Student: This site on a HotDog ACOT-type domain-containing protein sets a strand edge, with backbone groups to satisfy, beside helices that mix greasy and polar side chains. How does a 63-residue minibinder suit both?

Target: MPTEGNPYGVAFGGWLMAQMAQAGGALAAQHSKHQSVVVGANDVRFGHPVEIGDELSVYAEFSKIGRSSMTVDVEAFRRDRHEDEMTKAASGVYTFVAVDRDGKPVQVPALD

Starting binder: MPPFSFEELKNKPNRLRIRLDLSDLKNPTVKVSSKDPYVRAQAREFRKSAKEYLKELLKAKKQ

Backbone model:
């Protein structure tokens, strides 16, 4: 796992997954104009750990839009502040459903 | 290779980049590629979470 030497390794991976979900959720909400709920996270893989002093970038991109669902490819990259190159820290495929205030699914716009 | 720069993502509604800088333990910073007010509000939540992450990371690295 990417958090070598960490006695709380699950927590570090969990933190990164949460950041990935938040980024995907932000993209989903921007698109749907509604809040959304995470209904799945698949193929989550961890690579290089994220360390103190790193620059972390999370990229989210739609791969599929259904009626109320949105599938988002999410990748996280880290860069040591003394290096120019980014290294992949994690990747995953997140699925969101847009919901109204009552938690009921709502239709989302198609991709532009 | 990073997929895209912030400039390349300007006005690209199907993509989003959030960058978190962890170099300052007291003042981590965040940048987002979107002007959407909700997305920018989430940037503030990223900063808050980063402080907690740095705290946990330091505990894990105790010498």
């Amino acid at each position: 796992m990417p958090t070598e030497g960490n006695p709380y390794g699950v927590a570090f991976g969990g933190w990164l997954m949460a950041q990935m979900a938040q980024a995907g959720g932000a993209l989903a909400a921007q698109h749907s104009k509604h809040q959304s709920v995470v209904v799945g996270a698949n193929d989550v893989r961890f690579g290089h750990p994220v360390e103190i002093g790193d620059e972390l970038s999370v990229y989210a991109e739609f791969s599929k839009i259904g009626r109320s669902s949105m599938t988002v490819d999410v990748e996280a990259f880290r860069r040591d502040r003394h290096e120019d190159e980014m290294t992949k820290a994690a990747s995953g495929v997140y699925t969101f459903v847009a919901v109204d205030r009552d938690g009921k699914p709502v239709q989302v716009p198609a991709l532009d | 290779m990073p997929p895209f720069s912030f400039e390349e993502l300007k006005n690209k509604p199907n993509r989003l980049r959030i960058r978190l800088d962890l170099s300052d333990l007291k003042n981590p910073t965040v940048k987002v590629s979107s002007k959407d007010p909700y997305v920018r509000a989430q940037a503030r939540e990223f900063r808050k979470s980063a402080k907690e992450y740095l705290k946990e990371l330091l505990k894990a690295k105790k010498q």

Tutor: Every structure and outcome here is a prediction, not an experimental result. The binder pairs its strand with that edge and lays its helix across the target's helices. Each round mutates the best design so far.

Student: How do P2I and N14I change predicted affinity?

Tutor: Predicted affinity falls sharply. Binder Asn14 shares a backbone hydrogen bond with target Phe62. Isoleucine loses it, the pose shifts, and the binder's tail loses contacts with target Tyr59 and Phe77. Position 2 has no steady contact either way, so N14I is the likelier cause.

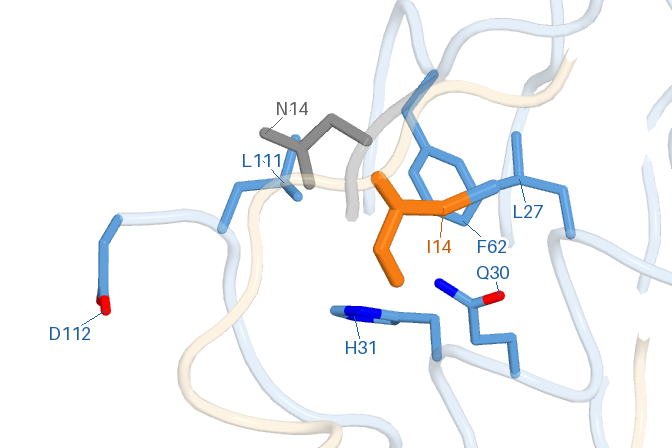
N14I near target Leu27 and Phe62, with the old side chain gray, the new one orange and target residues blue. Throughout, dashed lines are the polar contacts of just the one model drawn; a bond that most other predictions lack is treated as absent in the text.

Student: Does the D21L, Q42D variant bind more tightly?

Tutor: No; predicted binding is much weaker. Binder Leu21 gains contact with target Glu55, but position 42 loses its hydrogen bonds to target Gln22. Placing a charge against target Ala26 may also cost.

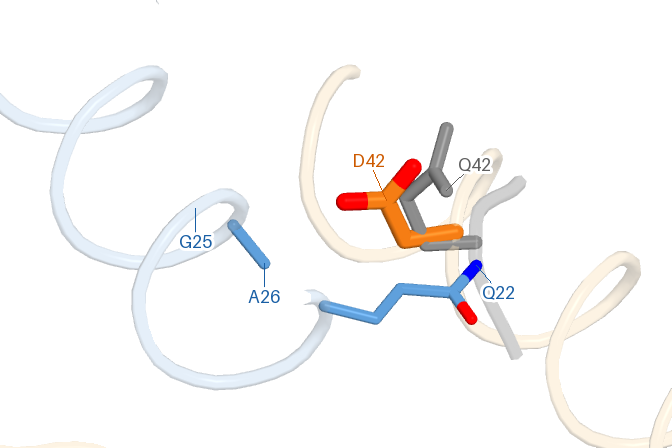
Q42D beside target Gln22, Gly25 and Ala26.

Student: With P2I, Y53F, L58E and A60E, would binding suffer?

Tutor: No, it is predicted to hold steady. Binder Phe53 loses tyrosine's hydrogen bond to the target's Val50 backbone, but keeps target Phe12 and Trp15 and adds Ala11. Binder Glu58 lets go of target Ile52, while positions 2 and 60 make no lasting contact. The starting design stays.

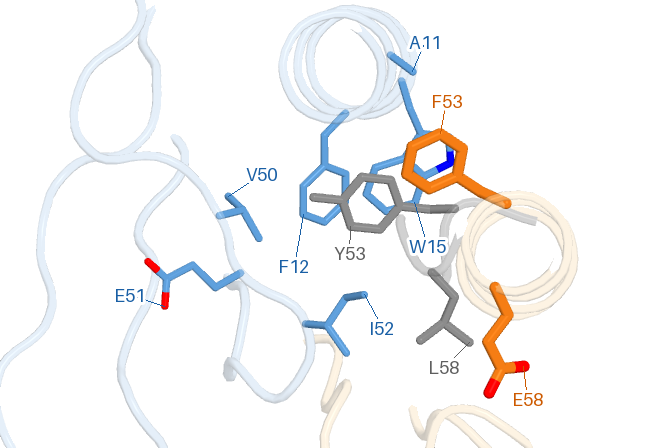
Y53F and L58E with target Phe12, Trp15, Val50 and Ile52.

Student: What happens with L20G, Q42N, Y53F and A60E?

Tutor: Predicted affinity falls. Binder Gly20 keeps its backbone pairing but cannot replace leucine against target Trp15 and Leu56. Binder Asn42 still bonds to the target's Gln22 backbone. The other two mutations appear tolerated in the previous round, so suspicion falls on positions 20 and 42.

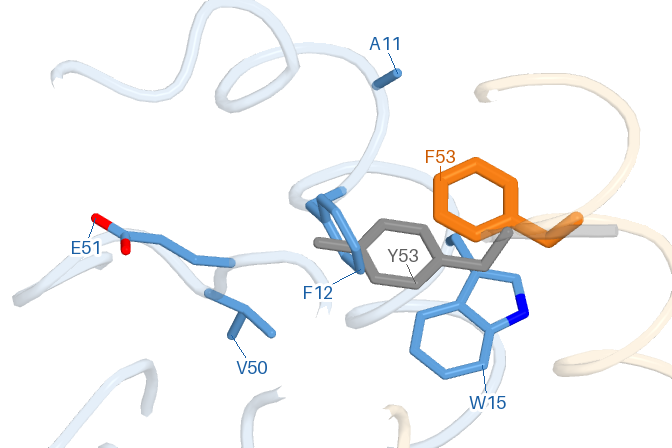
Y53F among target Ala11, Phe12 and Trp15.

Student: Do F4I, N14T, L20V and L22Y tighten binding?

Tutor: No; modelled binding is far weaker. Binder Tyr22 takes over position 20's packing against target Trp15 and Leu56, and binder Ile4 meets target Phe77 and Met86. But the pose moves, losing the backbone bond to target Phe62 and a salt bridge to target Glu61. No single mutation can be blamed.

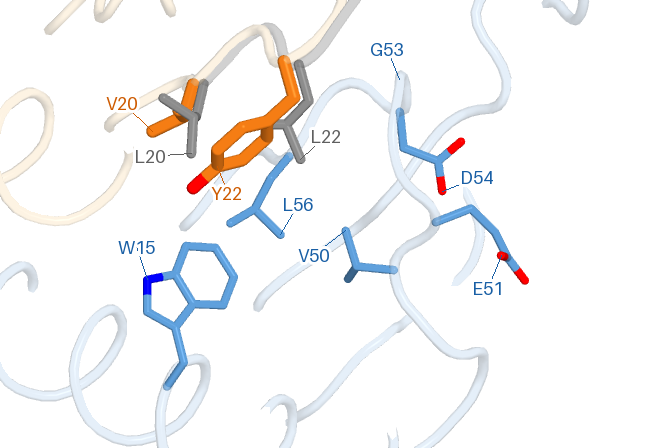
L22Y and L20V near target Trp15, Asp54 and Leu56.

Student: Would R17G, L22D, V39H and S49L hurt binding?

Tutor: Yes, predicted binding suffers badly. The original binder residues all engage the target: Arg17 bonds to its Ser57 and Tyr59, Leu22 pairs with its backbone, Val39 covers its Ala26, and Ser49 bonds to its Trp15 and Gln19. The variant cannot be placed reliably, so its contacts are unknown.

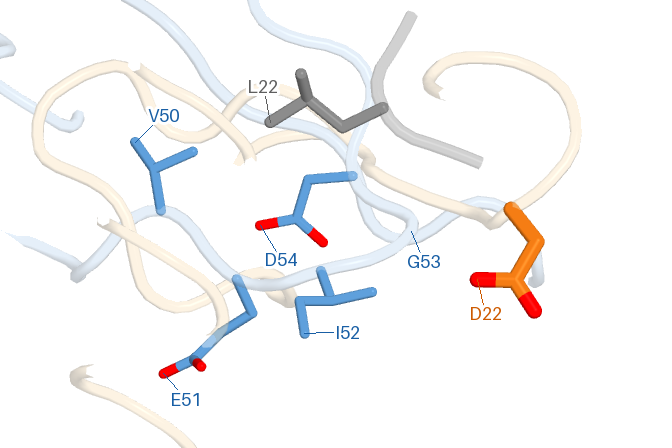
L22D, laid onto the earlier design's pose, near target Gly53 and Asp54.

Student: Describe the effect of M1K, P2M, L16M and L58I.

Tutor: Predicted affinity holds steady. Binder Met16 preserves leucine's contacts with target Ala26 and Leu27. Binder Met2 gains packing around target Tyr59, while binder Phe4 loses its bond there and Ile58 only grazes target Ile52. Binder Lys1 has no stable partner. None is carried forward.

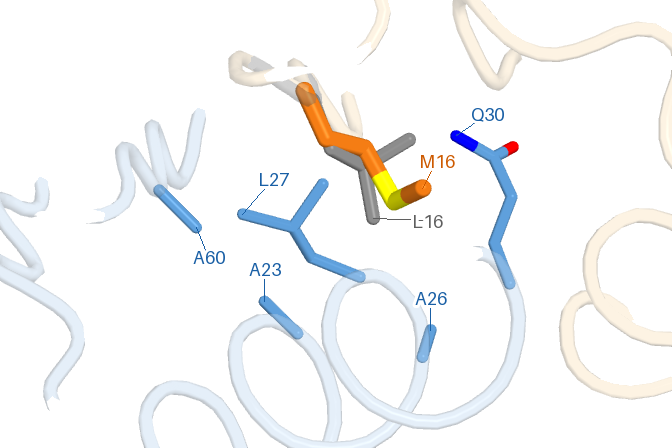
L16M beside target Ala26, Leu27 and Ala60.

Student: Does Q42H alone bind more tightly than the best design so far?

Tutor: Yes, it is predicted to, and it is kept. Histidine trades glutamine's hydrogen bonds for packing across target Gln22, Gly25 and Ala26. A flat ring plausibly suits the shallow surface left by glycine and alanine. Binder Tyr38 also gains target Lys33 and His34, though that happens in a weaker variant too.

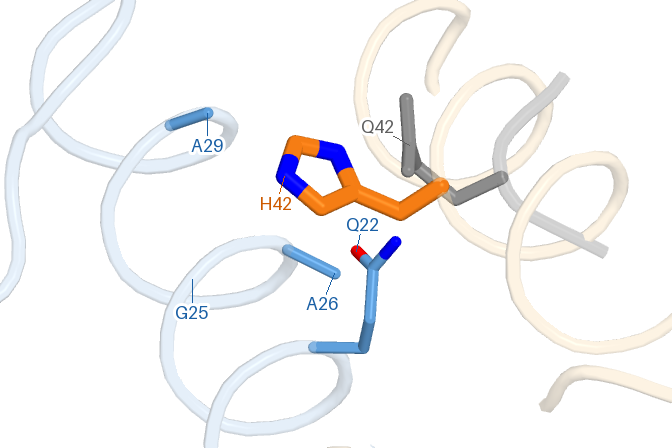
Q42H with target Gln22, Gly25 and Ala26.

Student: If P3Y, D21W, E45S and F46L were made, would binding suffer?

Tutor: Yes, it is expected to. Binder position 3 loses target Tyr59, position 46 loses target Val58, and position 45 gives up a faint touch on target Gln22. Binder Trp21 reaches target Glu55, apparently without compensating.

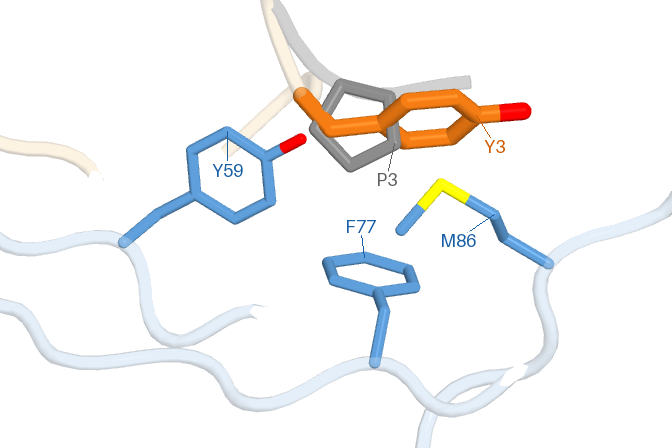
P3Y near target Tyr59, Phe77 and Met86.

Student: How does affinity respond to K12D, R17L, R19Q and L25P?

Tutor: Predicted affinity rises, and all four carry forward. Binder Gln19 exchanges a salt bridge with target Glu55 for a hydrogen bond to target Ser57, while binder Leu17 gives up arginine's hydrogen bonds. Binder Pro25 still meets target Ile52, and position 12 stays clear. These contacts don't readily explain the gain.

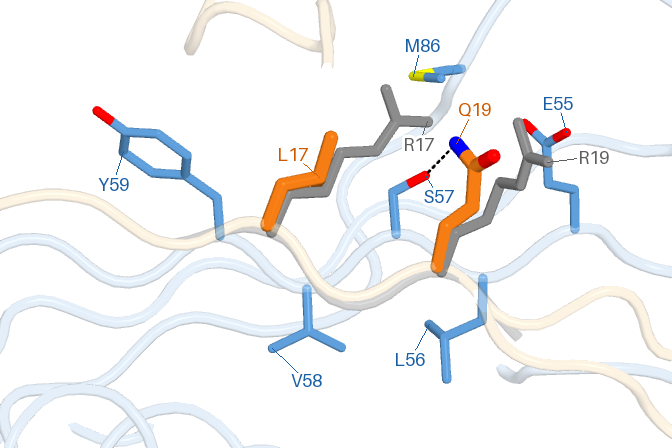
R17L and R19Q opposite target Glu55, Ser57 and Tyr59.

Student: Does Y53F by itself tighten binding?

Tutor: No, predicted binding is essentially unchanged, so tyrosine stays. The bond to target Val50 disappears, while the ring rests against target Ala11, Phe12 and Trp15. The hydroxyl seems dispensable.

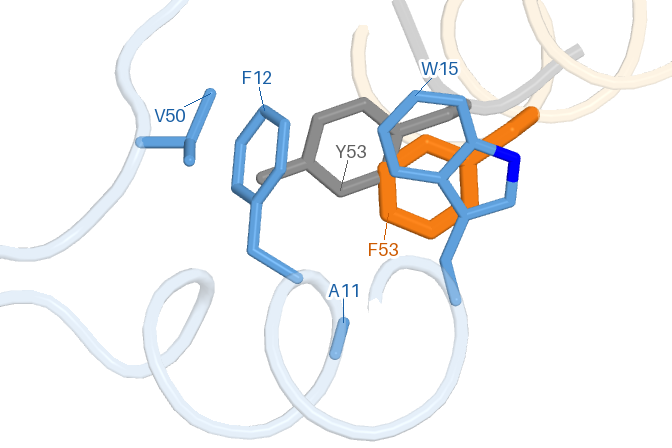
Y53F with target Ala11, Phe12, Trp15 and Val50.

Student: Would binding suffer with L16E, Q19Y, D36Q and V39Y?

Tutor: Yes, severely, by prediction. Binder Glu16 puts a charge against greasy target Leu27, probably at a cost in lost hydration. Binder Gln36 loses the salt bridge to target Lys33, and binder Tyr39 loses valine's seat on target Ala26 and Gln30. Position 19 switches its hydrogen bond from target Ser57 to Glu55.

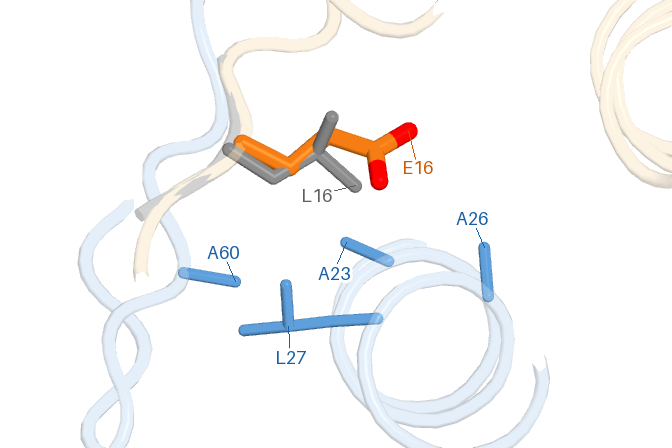
L16E near target Ala23, Ala26 and Leu27.

Student: Describe the change from L20V and A50W.

Tutor: Predicted affinity falls. The shorter binder Val20 keeps its backbone bond to target Leu56 but loses the packing. Binder Trp50 leans on target Trp15, while binder Ser49 loses a backbone bond there. Either mutation could be responsible.

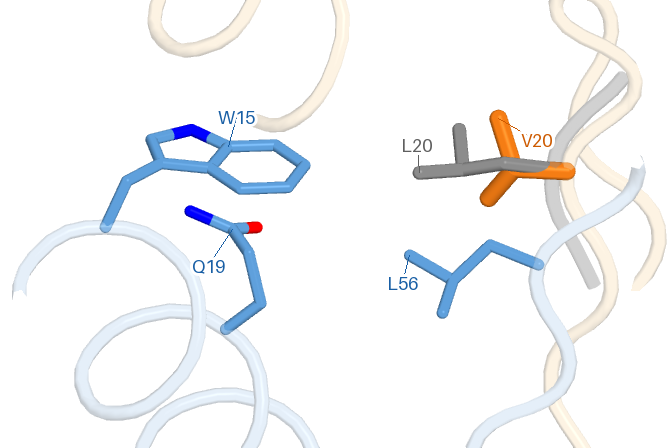
L20V with target Trp15, Gln19 and Leu56.

Student: Is the R15E, A60T variant a tighter binder?

Tutor: No; computed binding is weaker. Binder Glu15 gains a hydrogen bond to target Tyr59, but replaces a positive charge with a negative one beside target Glu61, suggesting repulsion. Binder Thr60 also loses alanine's contact with target Tyr8.

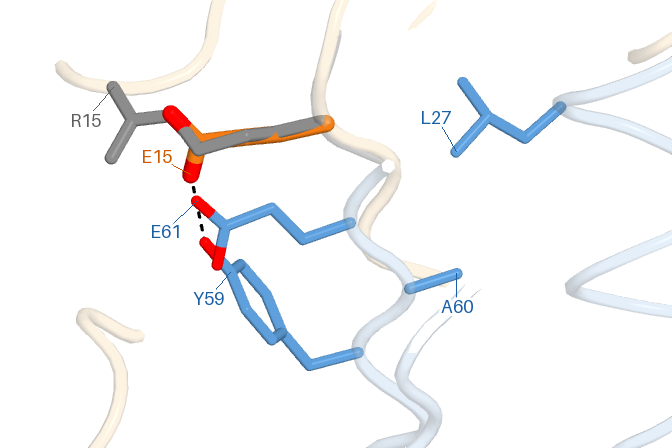
R15E beside target Tyr59 and Glu61.

Student: Would L16W, L20Y, S34Y and Y53M harm binding?

Tutor: Yes, predicted binding suffers greatly. Binder Trp16 and Tyr20 reach additional target residues, and Met53 retains target Phe12 and Trp15. However, position 34 loses its hydrogen bond to target Gln30, and binder Val39 loses target Ala26 and Gln30. The added bulk may prop the surfaces apart.

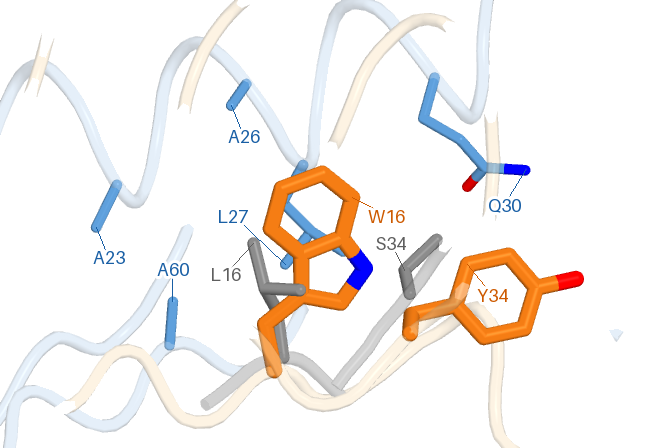
L16W and S34Y around target Ala26, Leu27 and Gln30.

Student: What do F46M and Y53F do to affinity?

Tutor: Predicted affinity rises, and both are kept. Binder Met46 lies along target Gln19 and Gln22, where phenylalanine touches target Gln19 and Val58. Binder Phe53 again adds target Ala11. Since Y53F alone is neutral on this same design, F46M probably supplies the gain, perhaps because a flexible chain fits the glutamines better.

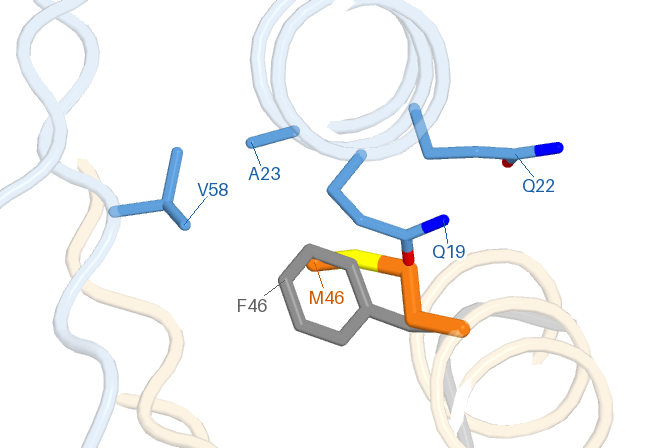
F46M among target Gln19, Gln22 and Val58.

Student: Do P2Y, I18A, V39W and E45Y give tighter binding?

Tutor: No; predicted binding is weaker. Binder Ala18 no longer reaches target Ala23, binder Trp39 only brushes target Ala26, and position 2 loses target Tyr59. New contact between binder Tyr45 and target Gln22 apparently cannot offset this.

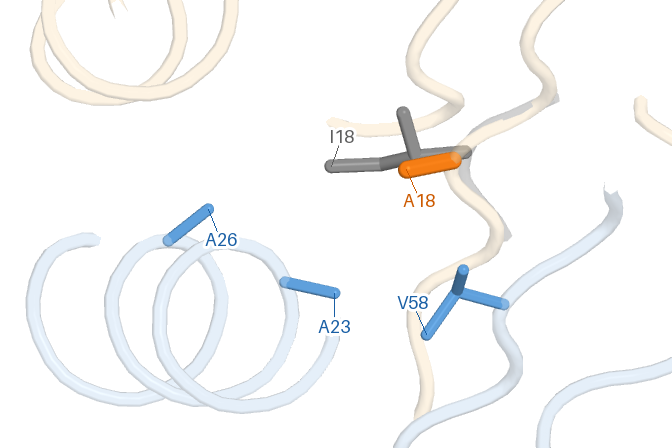
I18A near target Ala23, Ala26 and Val58.

Student: If L57V were made, would binding suffer?

Tutor: No, it is expected to hold steady. Valine keeps target Ile52 and loses target Tyr8, suggesting that contact matters little. Leucine stays.

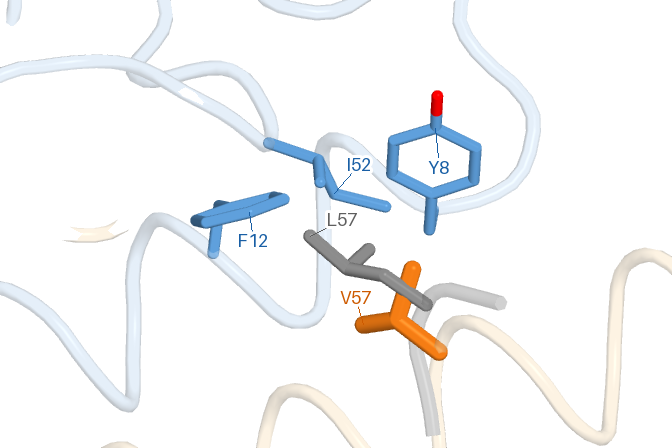
L57V with target Tyr8, Phe12 and Ile52.

Student: Which design comes out best overall?

Tutor: The one carrying K12D, R17L, R19Q, L25P, Q42H, F46M and Y53F. It is predicted to bind far better than the start, with a confidently modelled interface.

Its sequence: MPPFSFEELKNDPNRLLIQLDLSDPKNPTVKVSSKDPYVRAHAREMRKSAKEFLKELLKAKKQ

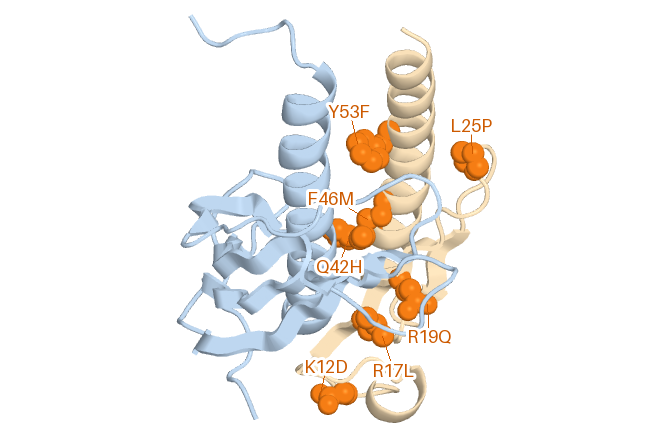
The whole final complex, target pale blue and binder pale orange, with side chains that differ from the start as orange spheres.

Student: So what does this target want?

Tutor: The predictions favor backbone pairing from binder Asn14, Leu16, Ile18, Leu20 and Leu22 along the target's edge, from its Phe62 to its Gly53, with medium-sized hydrophobic side chains at 16, 18 and 20. On the binder helix they favor compact Val39, His42 over target Gly25 and Ala26, flexible Met46 along the target's glutamines, and a ring at 53, with or without a hydroxyl, against target Phe12 and Trp15. Binder Arg15 and Asp36 complement target Glu61 and Lys33.

They disfavor acids at binder positions 15, 16 and 42, shrinking 18 or 20, and large rings at 16, 20 or 39. Those warnings come from combined mutations, so they are less certain than the case for His42 and Met46.